User: The target is the chaperone NapD from Alphaproteobacteria.

Target sequence: MNVCGCLVHAAPDRVDGCAEDMLAMDGVEIHGRSDEGRFVVVVEDTPSLRASETIMALHQIPGVLSVTLTYHHFEDLTDTPAQAPLSSPTQSGAQTHDHL

Starting antibody Fv: VH: EVQLLESGGGLVQPGGSLRLSCAASGFTFSDYDMSWVRQAPGKGLEWVSSIQAGTGYAYYADSVKGRFTISRDNSKNTLYLQMNSLRAEDTAVYYCARFSSSPGSPAHYMDVWGQGTTVTVSS VL: QAVLTQPASLSASPGASASLTCTLRSGINVDNNIIYWYQQKPGSPPQYLLRYYSDSAKQQGSGVPSRFSGSKDASANAGILLISGLQSEDEADYYCMIKRFGKYVFGGGTKLTVL

Computed backbone of the complex, before any changes:
Amino acid sequence: MNVCGCLVHAAPDRVDGCAEDMLAMDGVEIHGRSDEGRFVVVVEDTPSLRASETIMALHQIPGVLSVTLTYHHFEDLTDTPAQAPLSSPTQSGAQTHDHL
Amino acid sequence: EVQLLESGGGLVQPGGSLRLSCAASGFTFSDYDMSWVRQAPGKGLEWVSSIQAGTGYAYYADSVKGRFTISRDNSKNTLYLQMNSLRAEDTAVYYCARFSSSPGSPAHYMDVWGQGTTVTVSS
Amino acid sequence: QAVLTQPASLSASPGASASLTCTLRSGINVDNNIIYWYQQKPGSPPQYLLRYYSDSAKQQGSGVPSRFSGSKDASANAGILLISGLQSEDEADYYCMIKRFGKYVFGGGTKLTVL
């Protein structure tokens, strides 16, 4: 599973609209925003879209001026019936990200 | 009028299986994402699963992943939930719900709900 | 802990206002989420009320009276459902919900009693 960090910049009159549109997309979370319309965004693979496809879709949101990839992490998930449900990841040792 | 009608609930032993159905009418079923939401007796709502219209990709709550399978048959306007390895905590009313027609937008929320079908998992 | 926490119950008088809170878990910032609200009356399925991201990015459900509105209290990390001019028909259970990575999480619900 791919996990990407992005910096998204929205036009001043579209900041809240862009935020709402991004938050509605599968695989997108906002982790920070500035008064100047810059967002720290995390994008993960979903069942329907790879993170790269979702990042391309971020550019299509009306009012998004730029999307800059800030980091990329590939997480090797072993999809087996016995694997415990994914939980919210911690930086202190989790190699598996849970999407809740 | 948009309508959703669930069926297939009943009494089942732990470890057993059931298949729920949701018959849809009054809209173009194949255009809409669909969902199952459950409510244990006297408890709150819990989202269980959703399935996308075009792609058929499915999402699951962690509590049911690997045991439940959501599916749809667009030719029959019917949503399904196959529930395997049932546990006592799966006892609930199961609602079928439709998402609005704008996937990937803030307008994508569960806008139409059925009346529910009751599943009881008891020895 | 729970992703969304709601008080179990709340009482208010007819004609008054009720403020229903939906507190997000530490590490999930209310300012970075859309808060969806549902109403459920006894014996009925839930019904969508509204969503709120901000005053400039919000939406009222079809047929939902304008006395229902959303807001946020950033200092409490909470979404707020405000019901003004309470009527007896507003007696119901109220659920907040958020969407995270294609999954949906409901709060535990608040039973509103109108006395």

Advisor: All structures here are computed models, and all binding outcomes are predictions drawn from them rather than measurements.

User: Does H:p.Gln52Arg favour binding or disfavour it?

Advisor: Neither, the predictions suggest, so the starting design remains the parent, the best so far. Residues are numbered sequentially along each chain, with H: and L: marking the binder's heavy and light chains and no prefix for the target. In CDR-H2, H:Gln52 hydrogen-bonds to Ser48, whereas arginine forms a salt bridge with Asp26, apparently an even trade.

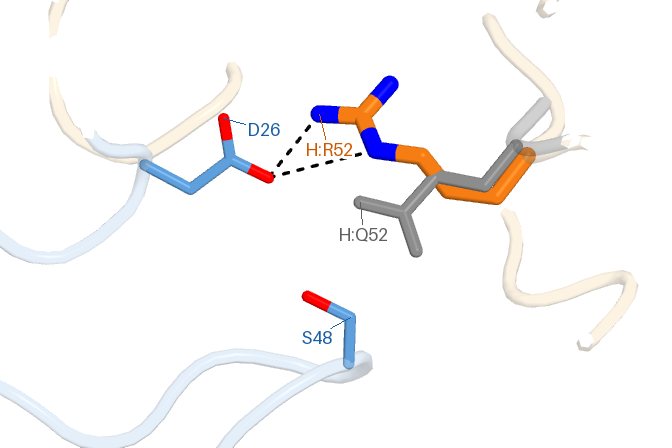
H:p.Gln52Arg is shown with the old side chain in gray, the new one in orange, and target Asp26 and Ser48 in blue. These views use one predicted model apiece and draw its polar contacts as dashes; the discussion ignores those that don't recur across predictions.

User: Does L:p.Lys99Ser disrupt association with the target?

Advisor: Yes, predicted association is severely disrupted, and the parent stays. In CDR-L3, L:Lys99 rests against Ala24, hydrogen-bonds to its backbone and forms a salt bridge with Asp26. The serine variant cannot be placed reliably on the target, probably because serine has neither the reach nor the charge for those interactions.

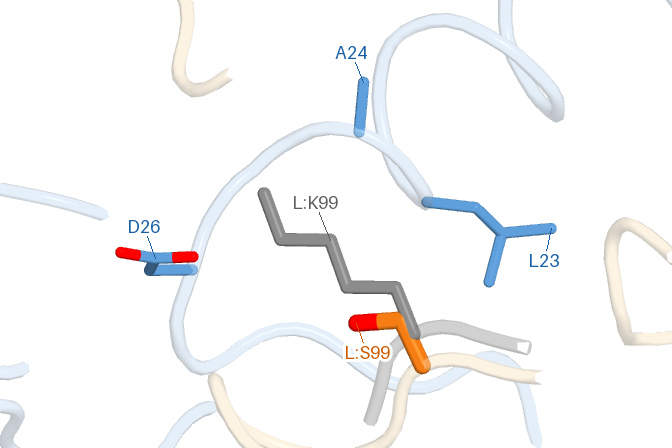
L:p.Lys99Ser is shown with target Leu23, Ala24 and Asp26.

User: Does H:p.Ala107Val bring about stronger binding than the parent's?

Advisor: Yes, stronger binding is predicted, and this variant becomes the parent. H:Ala107 in CDR-H3 has no consistent contact with the target, while valine lies against Glu20 and Ala24 on a helix. H:Tyr59 loses its hydrogen bond to Ser48 and H:Pro106 its contact with Glu20, but the branched side chain's added packing seems to outweigh that.

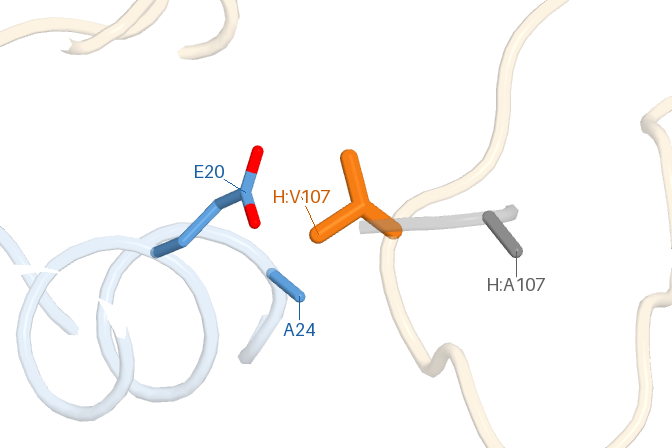
H:p.Ala107Val is shown with target Glu20 and Ala24.

User: Does L:p.Arg100His favour binding or disfavour it?

Advisor: It strongly disfavours predicted binding and is dropped. L:Arg100 in CDR-L3 packs against Glu29, on a target strand, and forms a salt bridge with it. Histidine, shorter and mostly uncharged, only grazes Glu29, which likely explains the loss. The binder also shifts: among other changes, L:Ser56 loses its hydrogen bond to Asp16, while L:Phe101 leaves Gly27 and gains a backbone hydrogen bond to Glu29.

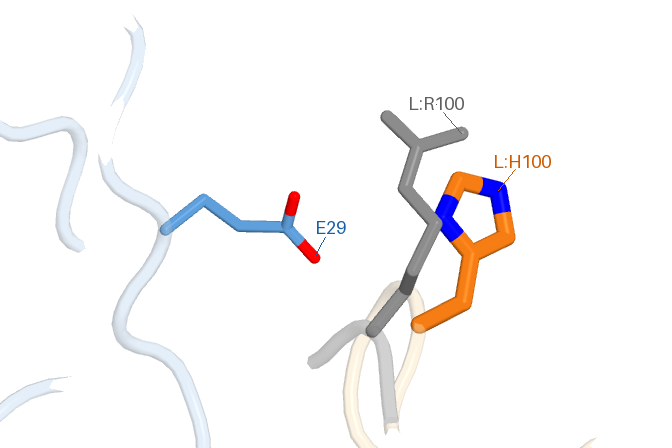
L:p.Arg100His is shown with target Glu29.

User: Does L:p.Asn32Phe disrupt association?

Advisor: No, modelled association is essentially unaffected, and the parent is kept. L:Asn32 in CDR-L1 touches Ile30, and phenylalanine extends that contact along the strand to His31, Gly32 and Arg33. The contacts do not explain why the wider coverage brings no gain.

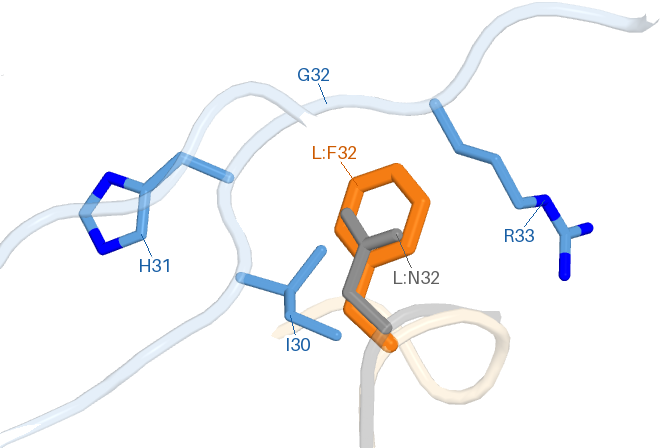
L:p.Asn32Phe is shown with target Ile30, His31, Gly32 and Arg33.

User: Does L:p.Lys99Gln give stronger binding than the parent's?

Advisor: No, predicted binding weakens greatly, so the lysine stays. In this parent, L:Lys99 hydrogen-bonds to the Ala24 backbone and lies against Asp26 in a salt bridge. With glutamine, no dependable binding arrangement emerges. Glutamine is longer than serine and can donate hydrogen bonds, so its similar result points to the positive charge as the likely requirement.

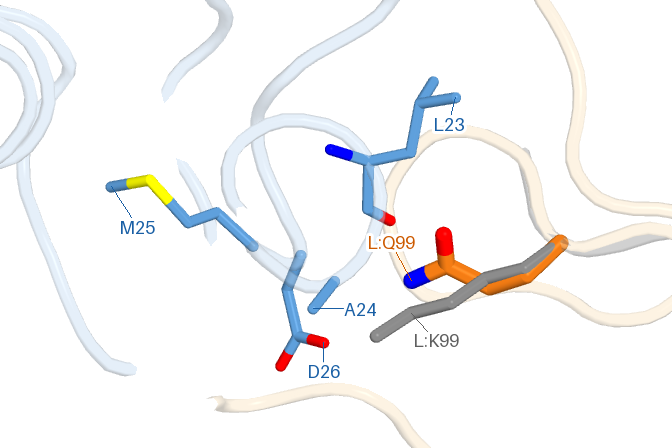
L:p.Lys99Gln is overlaid on the parent's pose, with target Leu23, Ala24, Met25 and Asp26.

User: Does H:p.Tyr57Phe/L:p.Arg100His favour binding or disfavour it?

Advisor: The pair heavily disfavours computed binding and is not kept. H:Phe57 in CDR-H2 sits against Pro47 and Ser48 just as tyrosine does. L:His100 now hydrogen-bonds to Glu29 but lacks arginine's salt bridge. Nearby, L:Phe101 loses contact with Val28, and L:Gly102 loses its backbone hydrogen bond with Asp26. The histidine is the probable cause, since it alone produces a large loss in the same parent.

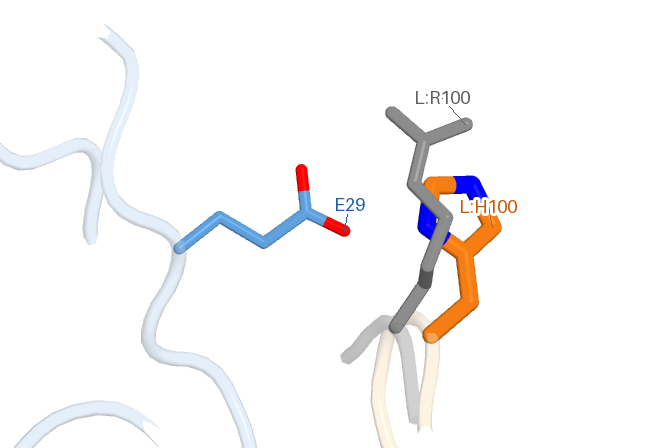
L:p.Arg100His is shown beside target Glu29.

User: Does L:p.Arg100Tyr disrupt association?

Advisor: Yes, association is predicted to suffer badly, and the parent stands. Tyrosine hardly meets Glu29, so arginine's packing and salt bridge both go. The binder moves, H:Tyr59 and L:Lys99 stop packing against Asp26, and L:Ser56 exchanges its hydrogen bond to Asp16 for simple contact. As with histidine, a polar ring seems no substitute for a long, positive side chain.

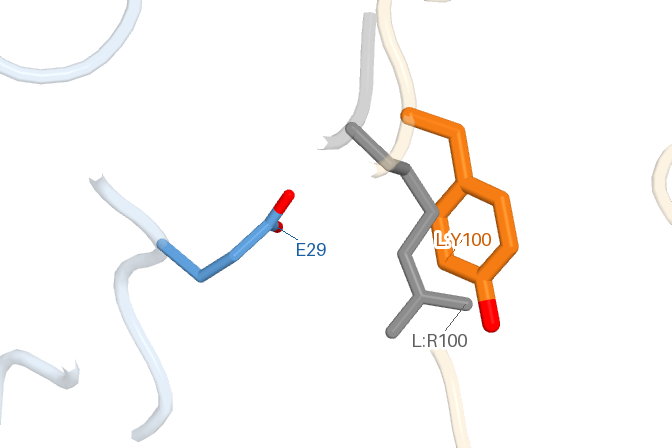
L:p.Arg100Tyr is shown with target Glu29.

User: Does L:p.Tyr53Ile bring about stronger binding than the parent's?

Advisor: No, modelled binding is far weaker, and the mutation is discarded. L:Tyr53 in CDR-L2 lies across Asp16, Ala19 and Leu23 on the helix and hydrogen-bonds to Arg33. The isoleucine variant has no trustworthy placement. Hydrophobicity alone is apparently insufficient here, as isoleucine offers neither the broad ring nor the hydroxyl.

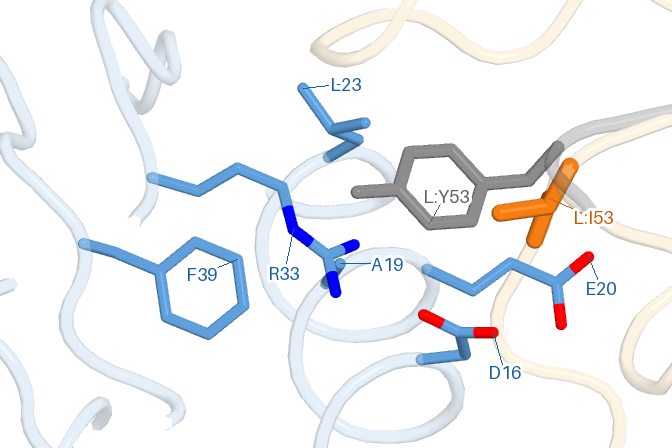
L:p.Tyr53Ile is overlaid on the parent's pose, with target residues including Asp16, Ala19, Leu23 and Arg33.

User: Does L:p.Asn32Tyr favour binding or disfavour it?

Advisor: Neither, by prediction, so the parent is unchanged. Like phenylalanine, tyrosine spans Ile30 through Arg33, where asparagine meets only Ile30. The position seems to have room for an aromatic ring without rewarding it, with or without a hydroxyl.

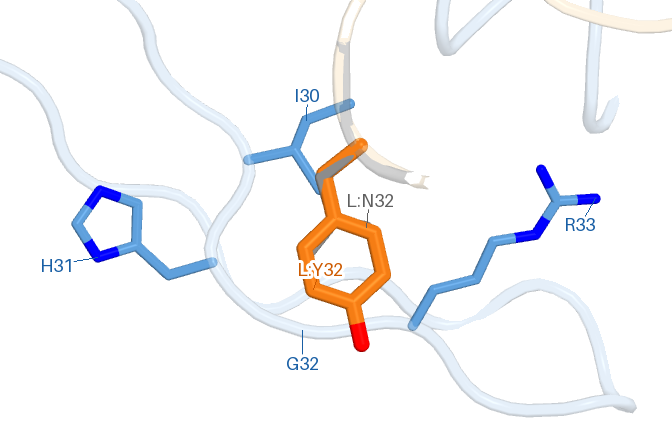
L:p.Asn32Tyr is shown with target Ile30, His31, Gly32 and Arg33.

User: Does H:p.Tyr57Ala disrupt association?

Advisor: No, predicted association is promoted, and this variant is the new parent. Alanine keeps tyrosine's contacts with Pro47 and Ser48 in a target loop, and H:Thr55 now settles against Ser48 too. Removing the bulky ring may let CDR-H2 fit that loop more closely.

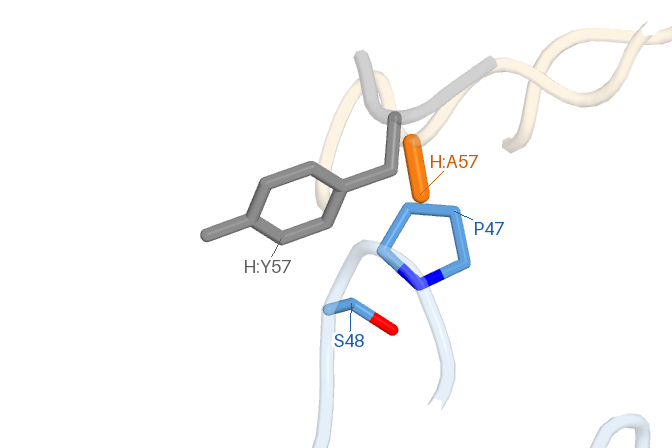
H:p.Tyr57Ala is shown with target Pro47 and Ser48.

User: Does H:p.Gln52Lys/H:p.His108Lys give stronger binding than the parent's?

Advisor: Yes, stronger binding is expected, and both mutations pass into the parent. H:Gln52, which by now hydrogen-bonds to Asp26, gives way to a lysine that forms a salt bridge with it. At H:108 in CDR-H3, neither residue holds a stable contact, though added positive charge may suit this acidic surface. Neither mutation can take the credit alone, especially as arginine at H:52 also pairs with Asp26 without improving the starting design.

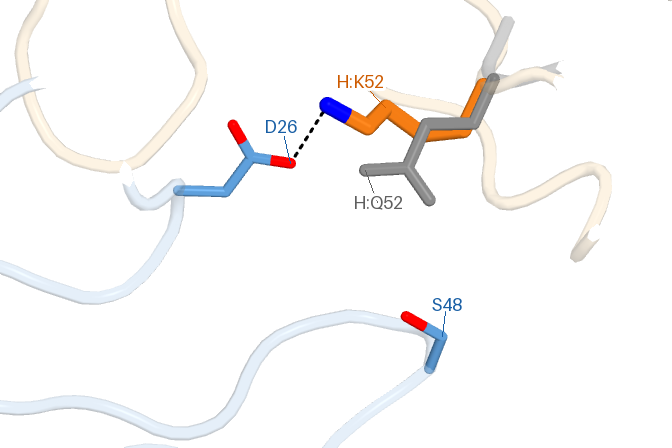
H:p.Gln52Lys is shown with target Asp26 and Ser48.

User: Does L:p.Val105Met favour binding or disfavour it?

Advisor: Neither, it seems from the models, and valine is retained. L:Val105 in CDR-L3 touches Leu100, the target's C-terminal residue, while methionine makes no lasting contact. That contact with the tail therefore probably contributes little.

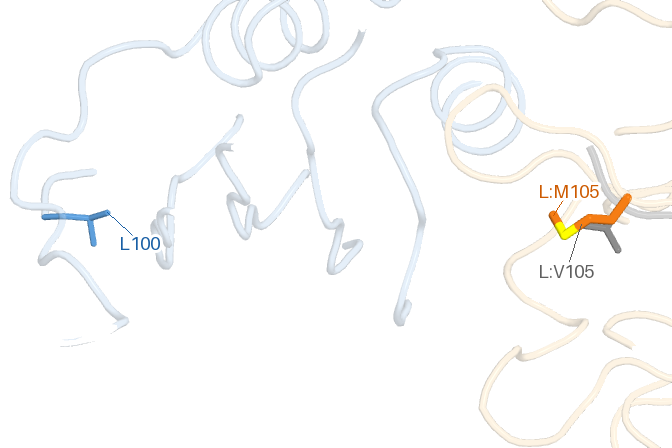
L:p.Val105Met is shown with target Leu100.

User: Does L:p.Ile34Asn/L:p.Gly102Lys disrupt association?

Advisor: Yes, computed association falls sharply, and neither mutation is kept. L:Ile34 in CDR-L1 packs against Glu20 and Leu23, whereas the polar asparagine just brushes Leu23. In CDR-L3, L:Lys102 gains a salt bridge with Glu44 and contact with Thr46, but glycine's backbone-to-backbone hydrogen bond with Asp26 disappears. The binder repositions, forming other bonds to the target backbone while H:Thr55, L:Tyr53 and L:Lys99 each lose some packing. Poorer hydrophobic fit, altered loop geometry or both could be responsible; this step does not separate them.

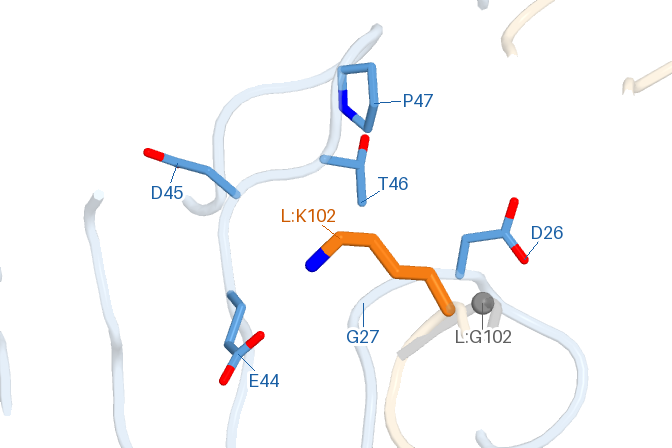
L:p.Gly102Lys is shown with the parent overlaid on the variant's pose, near target residues including Asp26, Glu44 and Thr46.

User: Does H:p.Val107Ala/L:p.Ala57Val bring about stronger binding than the parent's?

Advisor: No; predicted binding roughly matches the parent, which stays. Returning H:107 to alanine replaces valine's packing against Glu20 with faint contact at Glu20 and Ala24. L:Val57 in CDR-L2 meets Asp16 and Glu20, as alanine does there. Meanwhile L:Asn32 gains a hydrogen bond to the His31 backbone, and L:Tyr53 loses contact with Glu20. Extra bulk at L:57 might offset the smaller H:107, but no step tests it alone.

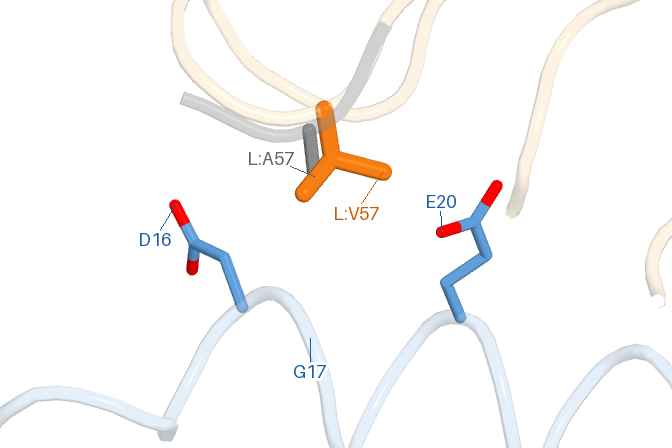
L:p.Ala57Val is shown with target Asp16, Gly17 and Glu20.

User: Does H:p.Tyr59Phe/L:p.Lys103Glu favour binding or disfavour it?

Advisor: Neither, according to the predictions, so the parent carries on. Without its hydroxyl, H:59 in CDR-H2 loses the hydrogen bond to Asp26, but the ring still lies against Asp26 and Pro47 and adds Thr46. H:Ala57 also picks up contact with Pro47 and Ser48. L:103 in CDR-L3 has no persistent target contact with either charge, which may be why the reversal is tolerated in this pair.

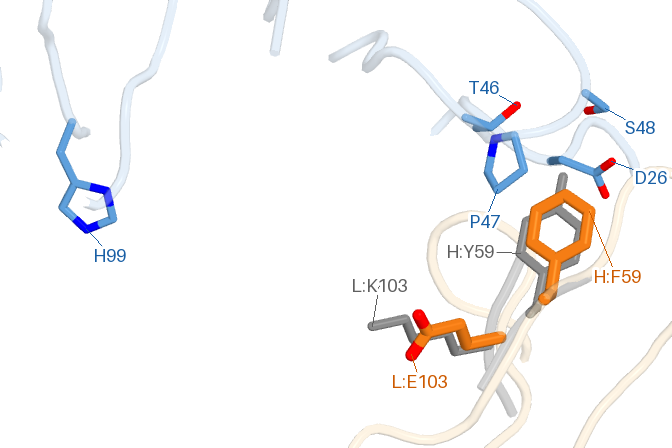
H:p.Tyr59Phe/L:p.Lys103Glu is shown with target Asp26, Thr46, Pro47, Ser48 and His99.

User: Does L:p.Tyr53Lys/L:p.Ser56Ala disrupt association?

Advisor: Yes, a major disruption is predicted, and the pair is dropped. In the parent, L:Tyr53 covers Asp16, Ala19, Glu20 and Leu23 and hydrogen-bonds to Arg33, while L:Ser56 hydrogen-bonds to Asp16. The variant's position on the target is too uncertain to assign contacts. Losing the tyrosine is a plausible cause, given the isoleucine result, though the missing serine hydroxyl may contribute.

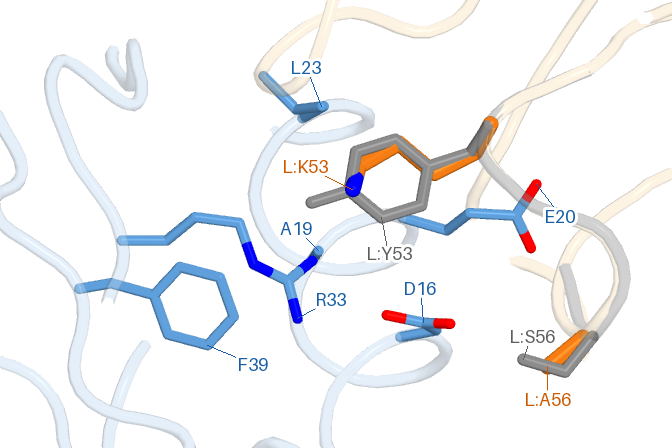
L:p.Tyr53Lys/L:p.Ser56Ala is overlaid on the parent's pose, with target residues including Asp16, Glu20, Leu23 and Arg33.

User: Which design ranks best overall?

Advisor: The one carrying H:p.Gln52Lys/H:p.Tyr57Ala/H:p.Ala107Val/H:p.His108Lys. Its predicted binding is far better than the starting design's, and its interface is modelled with confidence.

Its sequence: VH: EVQLLESGGGLVQPGGSLRLSCAASGFTFSDYDMSWVRQAPGKGLEWVSSIKAGTGAAYYADSVKGRFTISRDNSKNTLYLQMNSLRAEDTAVYYCARFSSSPGSPVKYMDVWGQGTTVTVSS VL: QAVLTQPASLSASPGASASLTCTLRSGINVDNNIIYWYQQKPGSPPQYLLRYYSDSAKQQGSGVPSRFSGSKDASANAGILLISGLQSEDEADYYCMIKRFGKYVFGGGTKLTVL

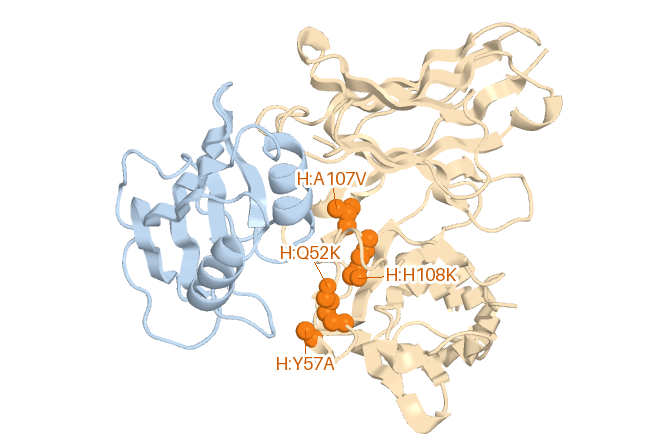
The whole final complex is shown with the target in pale blue, the binder in pale orange, and side chains that differ from the start as orange spheres.

User: What does this target want from a binder?

Advisor: The predictions favour long, positive side chains placed against its acidic residues, above all L:Lys99 at Asp26 and L:Arg100 at Glu29. H:Lys52 also pairs with Asp26, and the framework residue L:Arg51 with Glu20, though neither is tested alone. On the helix, they favour L:Tyr53, whose ring covers the surface while it hydrogen-bonds to Arg33, and a compact hydrophobic valine at H:107. L:Ile34 adds packing there, L:Ser54 and L:Ser56 hydrogen-bond to Asp16, and L:Phe101 lies across the target's strands. Beside Pro47 and Ser48, a small alanine at H:57 is preferred to tyrosine.

Aromatic rings at L:32 offer no predicted gain, and contact with the target's tail appears dispensable. The models argue against neutral replacements at L:99 or L:100, giving up the tyrosine at L:53, and combining a polar L:34 with a bulky L:102, even when that creates a new salt bridge.